The target is an acyl carrier protein from Roseobacteraceae: MTESEVWQRLTSVFQDVFEDDEITLSPETTAEAIEDWDSLTNIQLLIAIEKAFPGLQFSTGEVANLQNVGDLVSAIIKRVAT

The starting binder is an antibody Fv: VH: EVQLVESGGGLVKPGGSLRLSCAASGFTLSVFPTHWVRQTPEKRLEWVATIDTVNGKKYFPDSVKGRFTISRDNAKNSLYLQMNSLRAEDTAVYYCARGYFDPSLGNYVGMDVWGQGTTVTVSS VL: DIVMTQTPLSLSVTPGQPASISCKSSQRLLRNDGNDYLNWYLQKPGQSPQLLIYYASNRLSGVPDRFSGSGSGTDFTLKISRVEAEDVGVYYCMQEKSRPYTFGGGTKVEIK

Here is the predicted structure of the unmutated complex.
Amino acid sequence: MTESEVWQRLTSVFQDVFEDDEITLSPETTAEAIEDWDSLTNIQLLIAIEKAFPGLQFSTGEVANLQNVGDLVSAIIKRVAT
Amino acid sequence: EVQLVESGGGLVKPGGSLRLSCAASGFTLSVFPTHWVRQTPEKRLEWVATIDTVNGKKYFPDSVKGRFTISRDNAKNSLYLQMNSLRAEDTAVYYCARGYFDPSLGNYVGMDVWGQGTTVTVSS
Amino acid sequence: DIVMTQTPLSLSVTPGQPASISCKSSQRLLRNDGNDYLNWYLQKPGQSPQLLIYYASNRLSGVPDRFSGSGSGTDFTLKISRVEAEDVGVYYCMQEKSRPYTFGGGTKVEIK
């Protein structure tokens, strides 16, 4: 998958989980940028991402180090390339 | 045993301030979304604050936004509600509550642990 | 804000008889995860609220099976198959679909 394809698919996942087609993502996007991003929707988001990228699983340590969507995209690219 | 205990309620004049405390025992407060819910003299329940686990994000209804602040002290395993610019309509019993974690679903939903409440009366 | 409307305002029930409480929301409570974000609480006299039902129909562990929740979208029902003396109190529905989280006005259940 190209990085552009990851961004497009990830944007669709966010829009679906948060029920907001106006969501746009940038490398700097954090939970602060999305009002409904809380403990419940965070769990829903991670499940939806793993479904959207077959074979993807995050380690607990890697999730704890993700600070923004840019880090998330990098982690996805690393997993799907291998 | 999982328990929440509120304190700090009392009588205060309009425009005054009050700080409520909620001490948690039997579980780690910081790994659950936690809330303040108040019950008016008419017995209506009103959600008034949440502090979430994701980035410690804080949520308030418009009726208290800008006047109330929620915080957590992890070392004391305690939740706080700072109430400023109090109004007569803020008179209520204030409960702290913990978001329920359903281990079979892996999700947070509802409020399964509540304290016994602390009474705030705002009267001139 | 999502308005939650409960009916009836009160019930007087003969012990051992069924009870049914309606909760209607001004907006759909279904999210894209397939769950209806509707909870039921009981506040017994002199006590704080206690969670009975979440996701419209899931009983919290320890809640007797005579309590059941049903409904979807905007119309929800809590049923008590055989009311017991310990079931006396005020029942509240609550939505967690969107903030601000809002409660119904309550339904008082009494034994006659």
């Amino acid at each position: 998958m190209t990085e552009s394809e990851v961004w497009q698919r990830l944007t669709s996942v966010f829009q679906d989980v948060f029920e907001d087609d106006e969501i746009t993502l940038s490398p700097e996007t954090t939970a602060e940028a999305i009002e409904d991003w809380d403990s419940l929707t965070n769990i829903q988001l991670l499940i939806a991402i793993e479904k959207a990228f077959p074979g993807l699983q995050f380690s607990t340590g890697e999730v704890a180090n993700l600070q923004n969507v840019g880090d998330l995209v990098s982690a996805i690219i690393k997993r799907v390339a291998t | 045993e999982v328990q929440l205990v509120e304190s700090g309620g009392g009588l205060v004049k309009p425009g005054g301030s009050l700080r409520l405390s909620c001490a948690a025992s039997g579980f780690t407060l910081s790994v659950f979304p936690t809330h303040w819910v108040r019950q008016t003299p008419e017995k209506r329940l009103e959600w008034v604050a949440t502090i979430d686990t994701v980035n410690g994000k804080k949520y308030f209804p418009d009726s208290v936004k800008g006047r109330f602040t929620i915080s957590r002290d992890n070392a004391k395993n305690s939740l706080y509600l700072q109430m400023n610019s109090l109004r007569a309509e803020d008179t209520a019993v204030y409960y702290c509550a913990r978001g329920y974690f359903d281990p079979s679903l892996g999700n947070y939903v509802g409020m399964d642990v509540w304290g016994q409440g602390t009474t705030v009366t705002v009267s001139s | 804000d999502i308005v939650m409307t409960q009916t009836p305002l009160s019930l007087s029930v003969t012990p051992g008889q069924p009870a049914s409480i309606s909760c209607k929301s001004s907006q759909r409570l279904l999210r894209n995860d397939g769950n209806d974000y509707l909870n039921w609480y009981l506040q017994k006299p002199g006590q704080s609220p206690q969670l009975l039902i979440y996701y419209a129909s899931n009983r919290l562990s320890g809640v007797p099976d005579r309590f059941s929740g049903s409904g979807s979208g905007t119309d929800f029902t809590l049923k008590i198959s055989r009311v017991e003396a310990e079931d006396v109190g005020v029942y509240y529905c609550m939505q967690e679909k969107s903030r601000p989280y809002t409660f119904g006005g309550g339904t008082k259940v009494e034994i006659k």

No binding was measured, so every structure and effect here is a computed prediction. Numbering is sequential along each chain, with no antibody scheme. Binder residues are labelled heavy or light, and all others belong to the target.

The site has acidic stretches around Asp16 and Glu19 and from Glu32 to Asp38, followed by a helix bearing polar Ser39 and Gln44 and hydrophobic Leu40, Ile43 and Ile47. At the start, heavy CDR-H2 covers Ala31 to Asn42, and CDR-H3 lies against the helix. Light CDR-L1 reaches Asp16, Glu19, Leu40 and Gln44, while CDR-L3 meets Asp38.

## Mutant 1: histidines and aromatics

The swaps are heavy T53H, K57H and Y108W, with light Y55F. Heavy Lys57 hydrogen-bonds to the backbone of Ala31, Ile34, Glu35 and Trp37, and heavy Tyr108 rests against Ser39 and Ile43. Heavy Thr53 grazes Ser39, as light Tyr55 does Leu40.

The mutant is a poorer predicted binder than the start, with no reliable pose. Histidine probably cannot replace lysine's long, charged reach into a loop of backbone carbonyls, although that swap is not isolated.

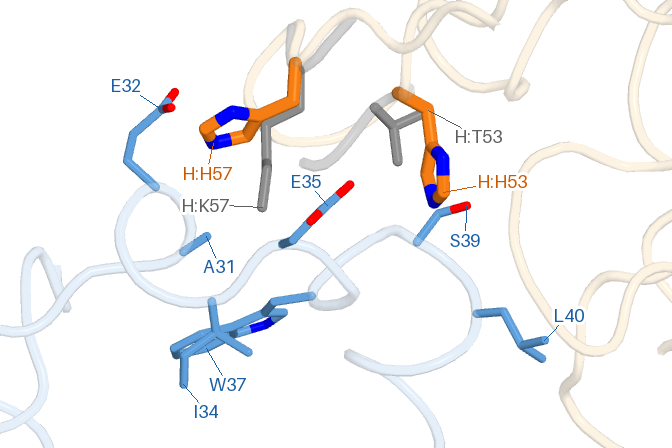
Heavy K57H and T53H are laid onto the earlier pose near Ala31, Glu35 and Ser39, with old side chains gray, new ones orange and target residues blue. Each close-up shows one of several predicted models, with close polar atoms joined by dashes; some don't hold up in repeat predictions, and the text doesn't count them.

## Mutant 2: moving light-chain tyrosines

This mutant combines light Y37T, Y55I, K97Y and R99Y. Light Tyr37 touches Leu40 and hydrogen-bonds to Gln44, and light Arg99 forms a salt bridge with Asp38. Light Tyr55 and Lys97 brush Leu40 and Glu19, respectively.

The predicted effect is negative, and the start stays. No dependable placement emerges, but removing positive charges beside an acidic surface is a plausible cost, as is losing the ring against Leu40.

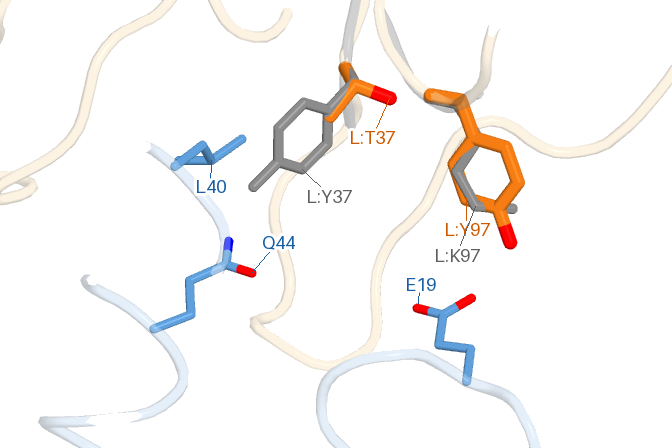
Light Y37T and K97Y are overlaid on the earlier pose with Glu19, Leu40 and Gln44.

## Mutant 3: a glycine in CDR-H3

Heavy V31D and N107G come with light D36N. Of the old residues, only heavy Asn107 has a steady partner, Leu40.

The mutant comes out ahead in the prediction and becomes the best design so far. Heavy Gly107 only skims Leu40 and Ile43, and the other new residues make no lasting contact, so contacts do not explain the gain. Glycine may let the loop settle more comfortably.

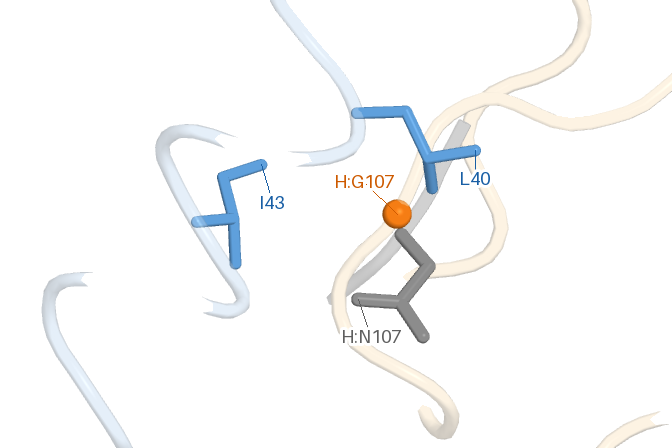
Heavy N107G is shown beside Leu40 and Ile43.

## Mutant 4: around Ser39 and Ile43

The heavy chain takes D52S, T53K, F101V and Y108L. Heavy Asp52 sits against Asp38 and hydrogen-bonds to both the backbone and side chain of Ser39. Heavy Tyr108 covers Ser39 and Ile43, which heavy Thr53 and Phe101 respectively graze.

Together the swaps are predicted to be very harmful and are dropped. The pose is uncertain. Disrupted bonding to Ser39 and the loss of aromatic bulk could both contribute.

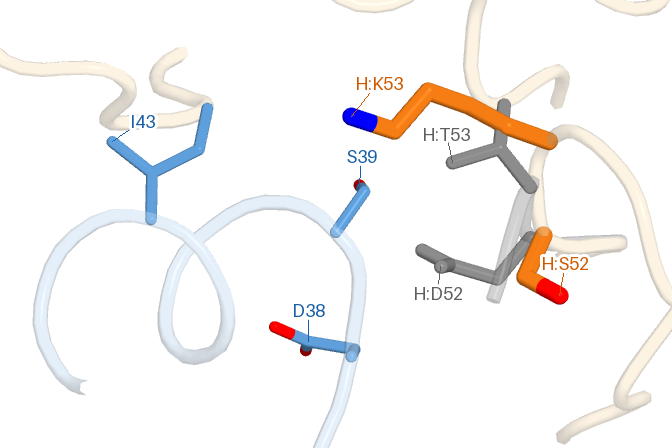
Heavy D52S and T53K are placed on the earlier pose near Asp38, Ser39 and Ile43.

## Mutant 5: acid to amide

Heavy D52N is the only swap. The old aspartate bonds to Ser39 but also lies close to the like charge of Asp38.

In the prediction, this scores far below the best design so far, and no convincing pose is found. Asparagine keeps the size and removes the repulsion, so the likely lesson is that Ser39 needs the carboxylate as a strong hydrogen-bond acceptor. An apparent charge clash can be worth its cost.

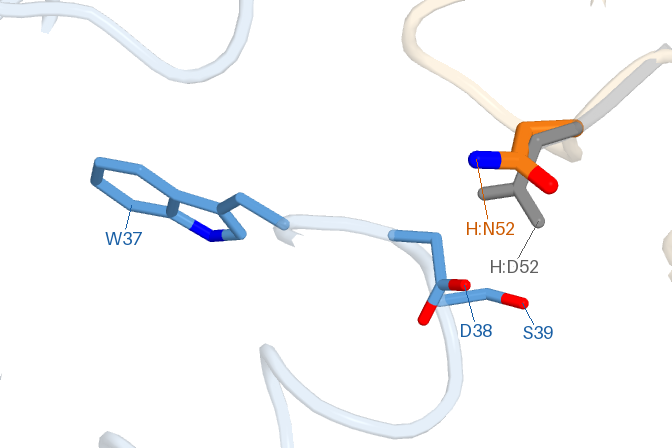
Heavy D52N is superimposed on the earlier pose beside Trp37, Asp38 and Ser39.

## Mutant 6: a proline and light-chain swaps

Heavy V54P joins light D33M, Y37N and K97I. Heavy Val54 nestles against Asp38, Ser39 and Asn42, and light Tyr37 against Leu40. Light Asp33 and Lys97 make glancing contact with Gln44 and Glu19, respectively.

The result is a much poorer predicted binder, without a trustworthy pose. Proline may distort CDR-H2, and asparagine may leave Leu40 uncovered, but the causes cannot be separated.

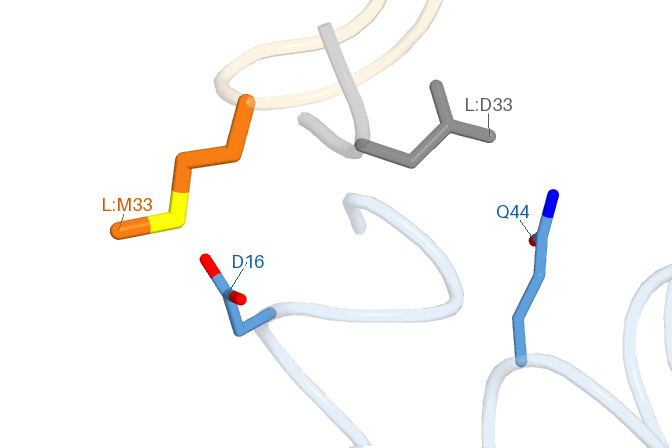
Light D33M is laid onto the earlier pose with Asp16 and Gln44.

## Mutant 7: a larger ring

Heavy Y108W now appears alone, replacing the tyrosine that lies on Ser39 and Ile43.

The swap is predicted to be helpful and is carried forward. Tryptophan touches the same residues, so no new partner explains the gain. Its broader ring may fit a little differently in this particular design. The result also suggests that the other swaps accounted for the decline in mutant 1.

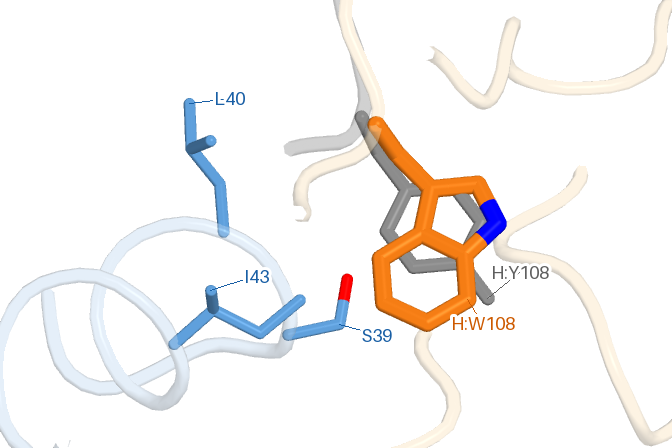
Heavy Y108W appears with Ser39, Leu40 and Ile43.

## Mutant 8: swaps across three loops

Heavy V54I, Y59L and G107Q accompany light D33T. Heavy Val54 contacts Asp38, Ser39 and Asn42, heavy Tyr59 bonds to the Glu35 backbone, and heavy Gly107 skims Leu40 and Ile43. Light Asp33 hydrogen-bonds to Gln44.

The predicted effect is strongly negative, so mutant 7 stays. The binder cannot be placed reliably. Leucine lacks tyrosine's hydroxyl, and the enlarged side chains elsewhere may crowd the target.

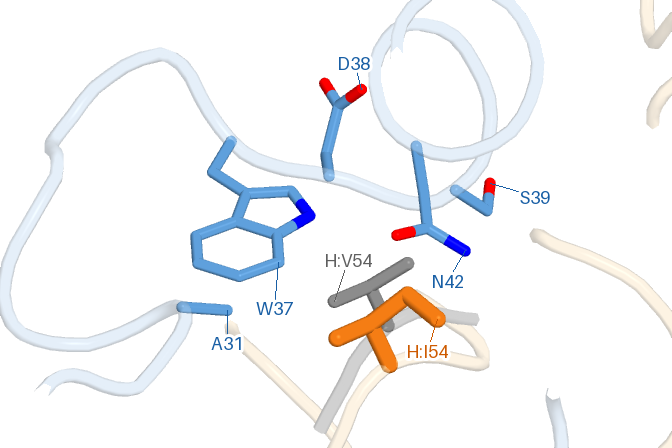
Heavy V54I is drawn near Asp38, Ser39 and Asn42.

## Mutant 9: both CDR3 loops

Heavy G106L is paired with light K97R. Heavy Gly106 only just reaches Ile43, and light Lys97 only just reaches Glu19.

This is a better predicted binder, and both swaps are kept. Heavy Leu106 now rests on Ile47, while light Arg97 forms a salt bridge with Glu19. Each turns a marginal contact into a chemically matched one, hydrophobic in one case and electrostatic in the other, so either or both may be responsible.

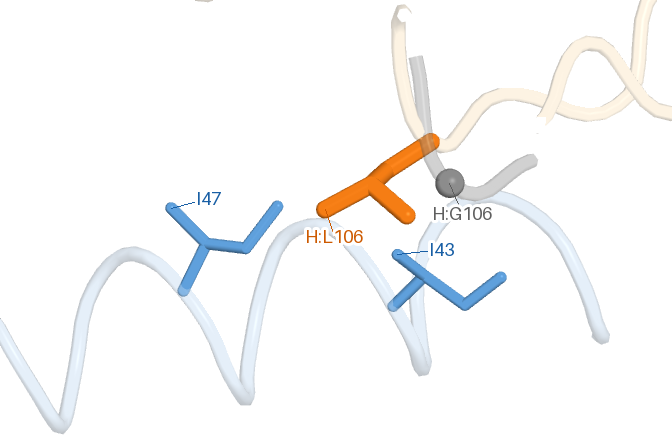
Heavy G106L is shown with Ile43 and Ile47.

## Mutant 10: added charges

The swaps are heavy G56D and light N32R, L60F and S98R. Only light Asn32 has steady contacts beforehand: it hydrogen-bonds to Asp16, leans on Glu19 and bonds to it through its own backbone.

The predicted effect is positive, making this the best design so far. Light Arg32 keeps the Glu19 contacts and forms a salt bridge with Asp16, while the other new residues have no steady partner. The bridge is a plausible reason, though it is not tested alone.

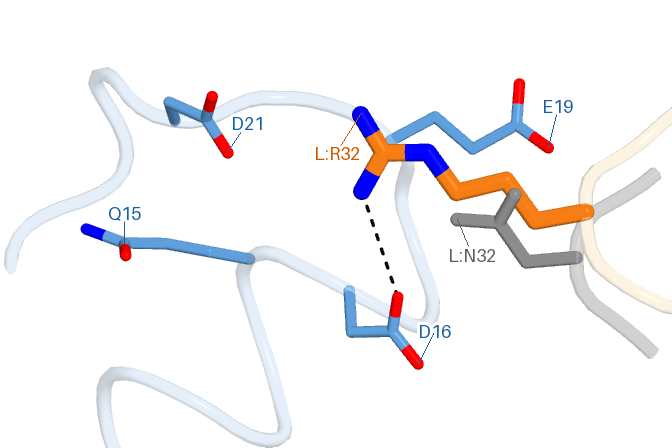
Light N32R is shown among Gln15, Asp16, Glu19 and Asp21.

## Mutant 11: a charge reversal

Light D33K replaces the aspartate that hydrogen-bonds to Gln44.

It comes out far behind in the prediction. Light Lys33 gives up Gln44 for a salt bridge with Asp16. Elsewhere, heavy Trp108 gains contact with Ile43 and heavy Lys57 loses Glu32. The Gln44 bond may be worth more than the new bridge, and a lysine beside light Arg31 and Arg32 may concentrate too much positive charge, even for an acidic target.

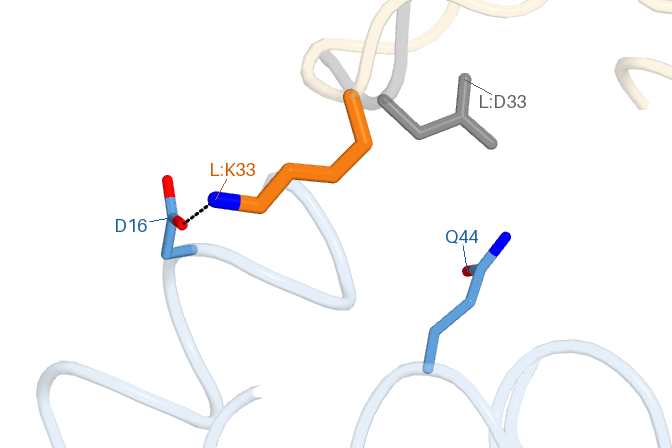
Light D33K appears with Asp16 and Gln44.

## Mutant 12: tyrosine to valine

Heavy Y59V replaces a tyrosine that lies against Glu35 and hydrogen-bonds to its backbone.

The swap is predicted to be very harmful. Valine makes no steady contact, and although light Arg99 picks up a bond to the Glu35 backbone, this does not compensate. The position probably needs tyrosine's reach and hydroxyl, which also fits the leucine in mutant 8.

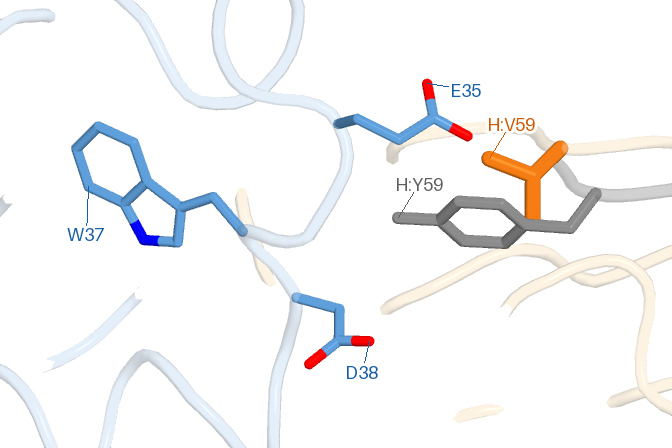
Heavy Y59V is drawn beside Glu35, Trp37 and Asp38.

## Mutant 13: rings and a leucine

Heavy W108Y comes with light R31L and Y37F. Heavy Trp108 covers Ser39 and Leu40, light Arg31 bonds to the Val17 backbone, and light Tyr37 touches Leu40 and bonds to Gln44.

The mutant scores far below the best design so far in the prediction. The pose shifts: light Leu31 lies against Asp16, Val17, Gln44 and Ala48, light Phe37 against Gln44, and heavy Tyr108 only grazes the helix. Light Arg32 gains Ser12 and Val13 and heavy Leu106 gains Thr60, while CDR-H2 loses packing against Ala31, Glu32 and Asn42. The removed hydrogen bonds may have held the binder in register.

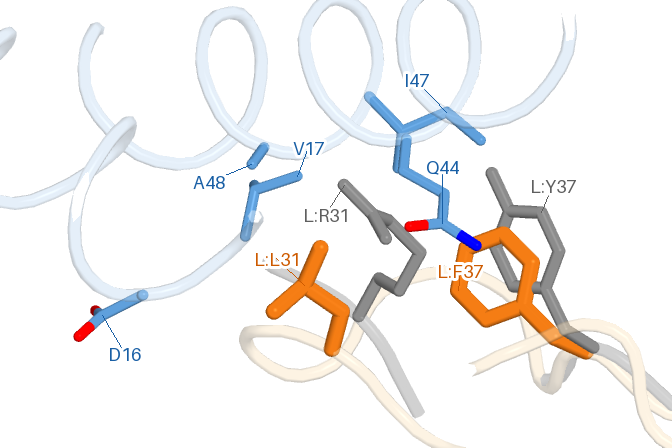
Light R31L and Y37F are shown near Asp16, Val17 and Gln44, with the old binder laid onto the new pose.

## Mutant 14: each heavy CDR

Heavy P33L, V54E and L106S are combined. Heavy Pro33 brushes Ser39, heavy Val54 contacts Asp38, Ser39 and Asn42, and heavy Leu106 rests on Ile47.

A much poorer predicted binder results, with no settled pose. The new glutamate may be repelled by Asp38, and serine is probably too small and polar to cover Ile47.

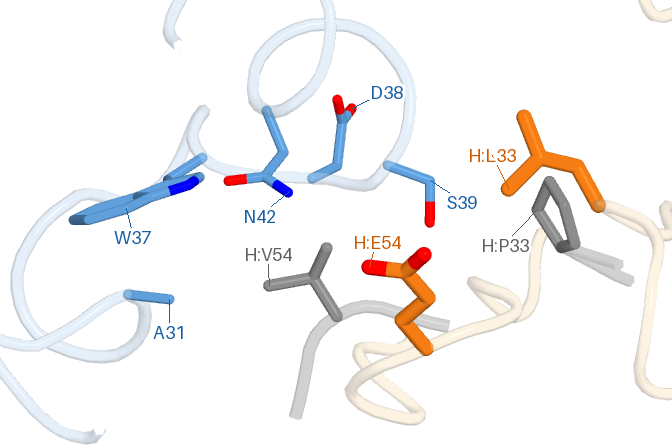
Heavy V54E and P33L appear near Asp38, Ser39 and Asn42.

## Mutant 15: a smaller ring

Heavy W108Y is made alone, replacing the tryptophan against Ser39 and Leu40.

The swap is predicted to be harmless but brings no gain, so tryptophan stays. Tyrosine contacts Ser39, Leu40 and Ile43. Tryptophan's earlier advantage therefore seems to depend on its surroundings, and the drop in mutant 13 probably involves the light-chain swaps.

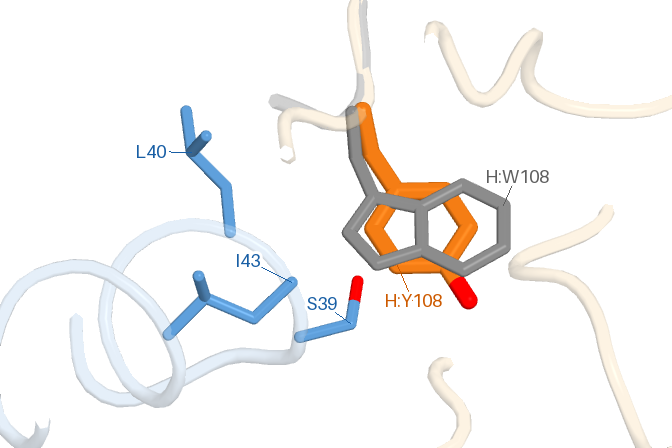
Heavy W108Y is shown with Ser39, Leu40 and Ile43.

## Mutant 16: lysines and a phenylalanine

Heavy D52K joins light R31K and R32F. Heavy Asp52 bonds to Ser39 beside Asp38, light Arg31 bonds to the Val17 backbone, and light Arg32 engages Asp16 and Glu19.

The predicted effect is strongly negative, and the binder adopts a different pose. Heavy Lys52 pairs with Glu19 rather than Asp38. Light Lys31 engages Asp16 and Glu19, and light Phe32 lies against Arg9, Ser12, Val13 and Ala52. Losing the Ser39 bonds and Asp16 bridge together probably undoes the original arrangement.

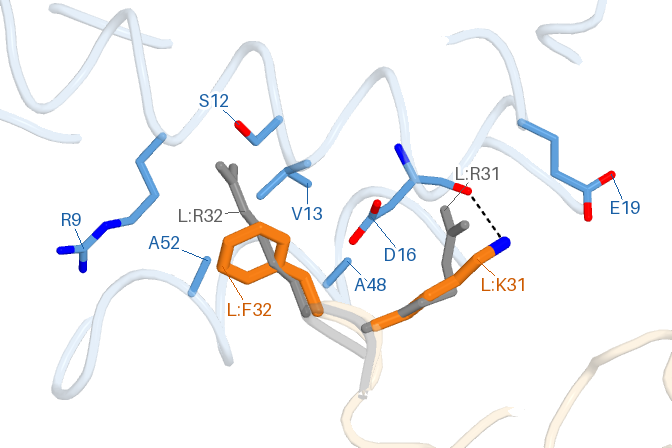
Light R32F and R31K are shown near Arg9, Val13, Asp16 and Glu19, with the old binder laid onto the new pose.

## What the predictions favor

The overall best is mutant 10: VH: EVQLVESGGGLVKPGGSLRLSCAASGFTLSDFPTHWVRQTPEKRLEWVATIDTVNDKKYFPDSVKGRFTISRDNAKNSLYLQMNSLRAEDTAVYYCARGYFDPSLLGWVGMDVWGQGTTVTVSS VL: DIVMTQTPLSLSVTPGQPASISCKSSQRLLRRDGNNYLNWYLQKPGQSPQLLIYYASNRFSGVPDRFSGSGSGTDFTLKISRVEAEDVGVYYCMQERRRPYTFGGGTKVEIK

It carries heavy V31D, G56D, G106L, N107G and Y108W, and light N32R, D36N, L60F, K97R and S98R. It is a far better predicted binder than the start, although confidence in its interface is only moderate.

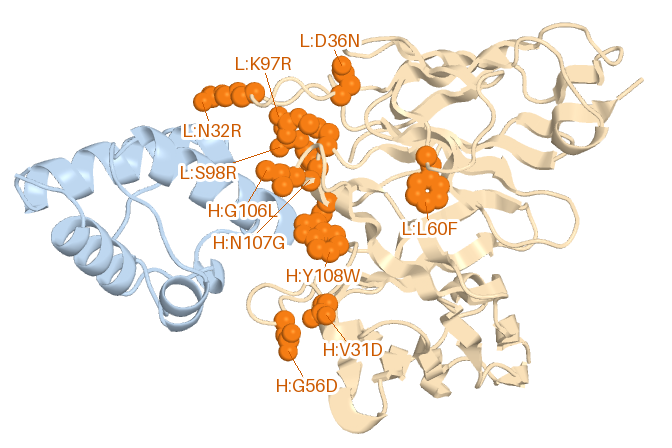
The final complex has the target in pale blue, the binder in pale orange and side chains that differ from the start as orange spheres.

Above all, the predictions favor well-placed hydrogen bonds. Single swaps support aspartate at heavy 52 for Ser39, tyrosine at heavy 59 for Glu35, and aspartate at light 33 for Gln44. Combined swaps suggest keeping heavy Lys57 and light Arg31 against the target backbone, and light Tyr37 against Leu40 and Gln44.

Around these, the favored design sets arginines at light 32, 97 and 99 opposite Asp16, Glu19 and Asp38. It meets the helix with valine at heavy 54, phenylalanine at heavy 101, leucine at heavy 106, glycine at heavy 107 and a large aromatic, tryptophan or tyrosine, at heavy 108.

The predictions argue against trading hydrogen-bonding side chains for hydrophobic ones, and against neutralizing or reversing the binder's interface aspartates merely because the target is acidic. Positive charge appears most useful where it reaches a target carboxylate while leaving the bonds to Ser39 and Gln44 intact.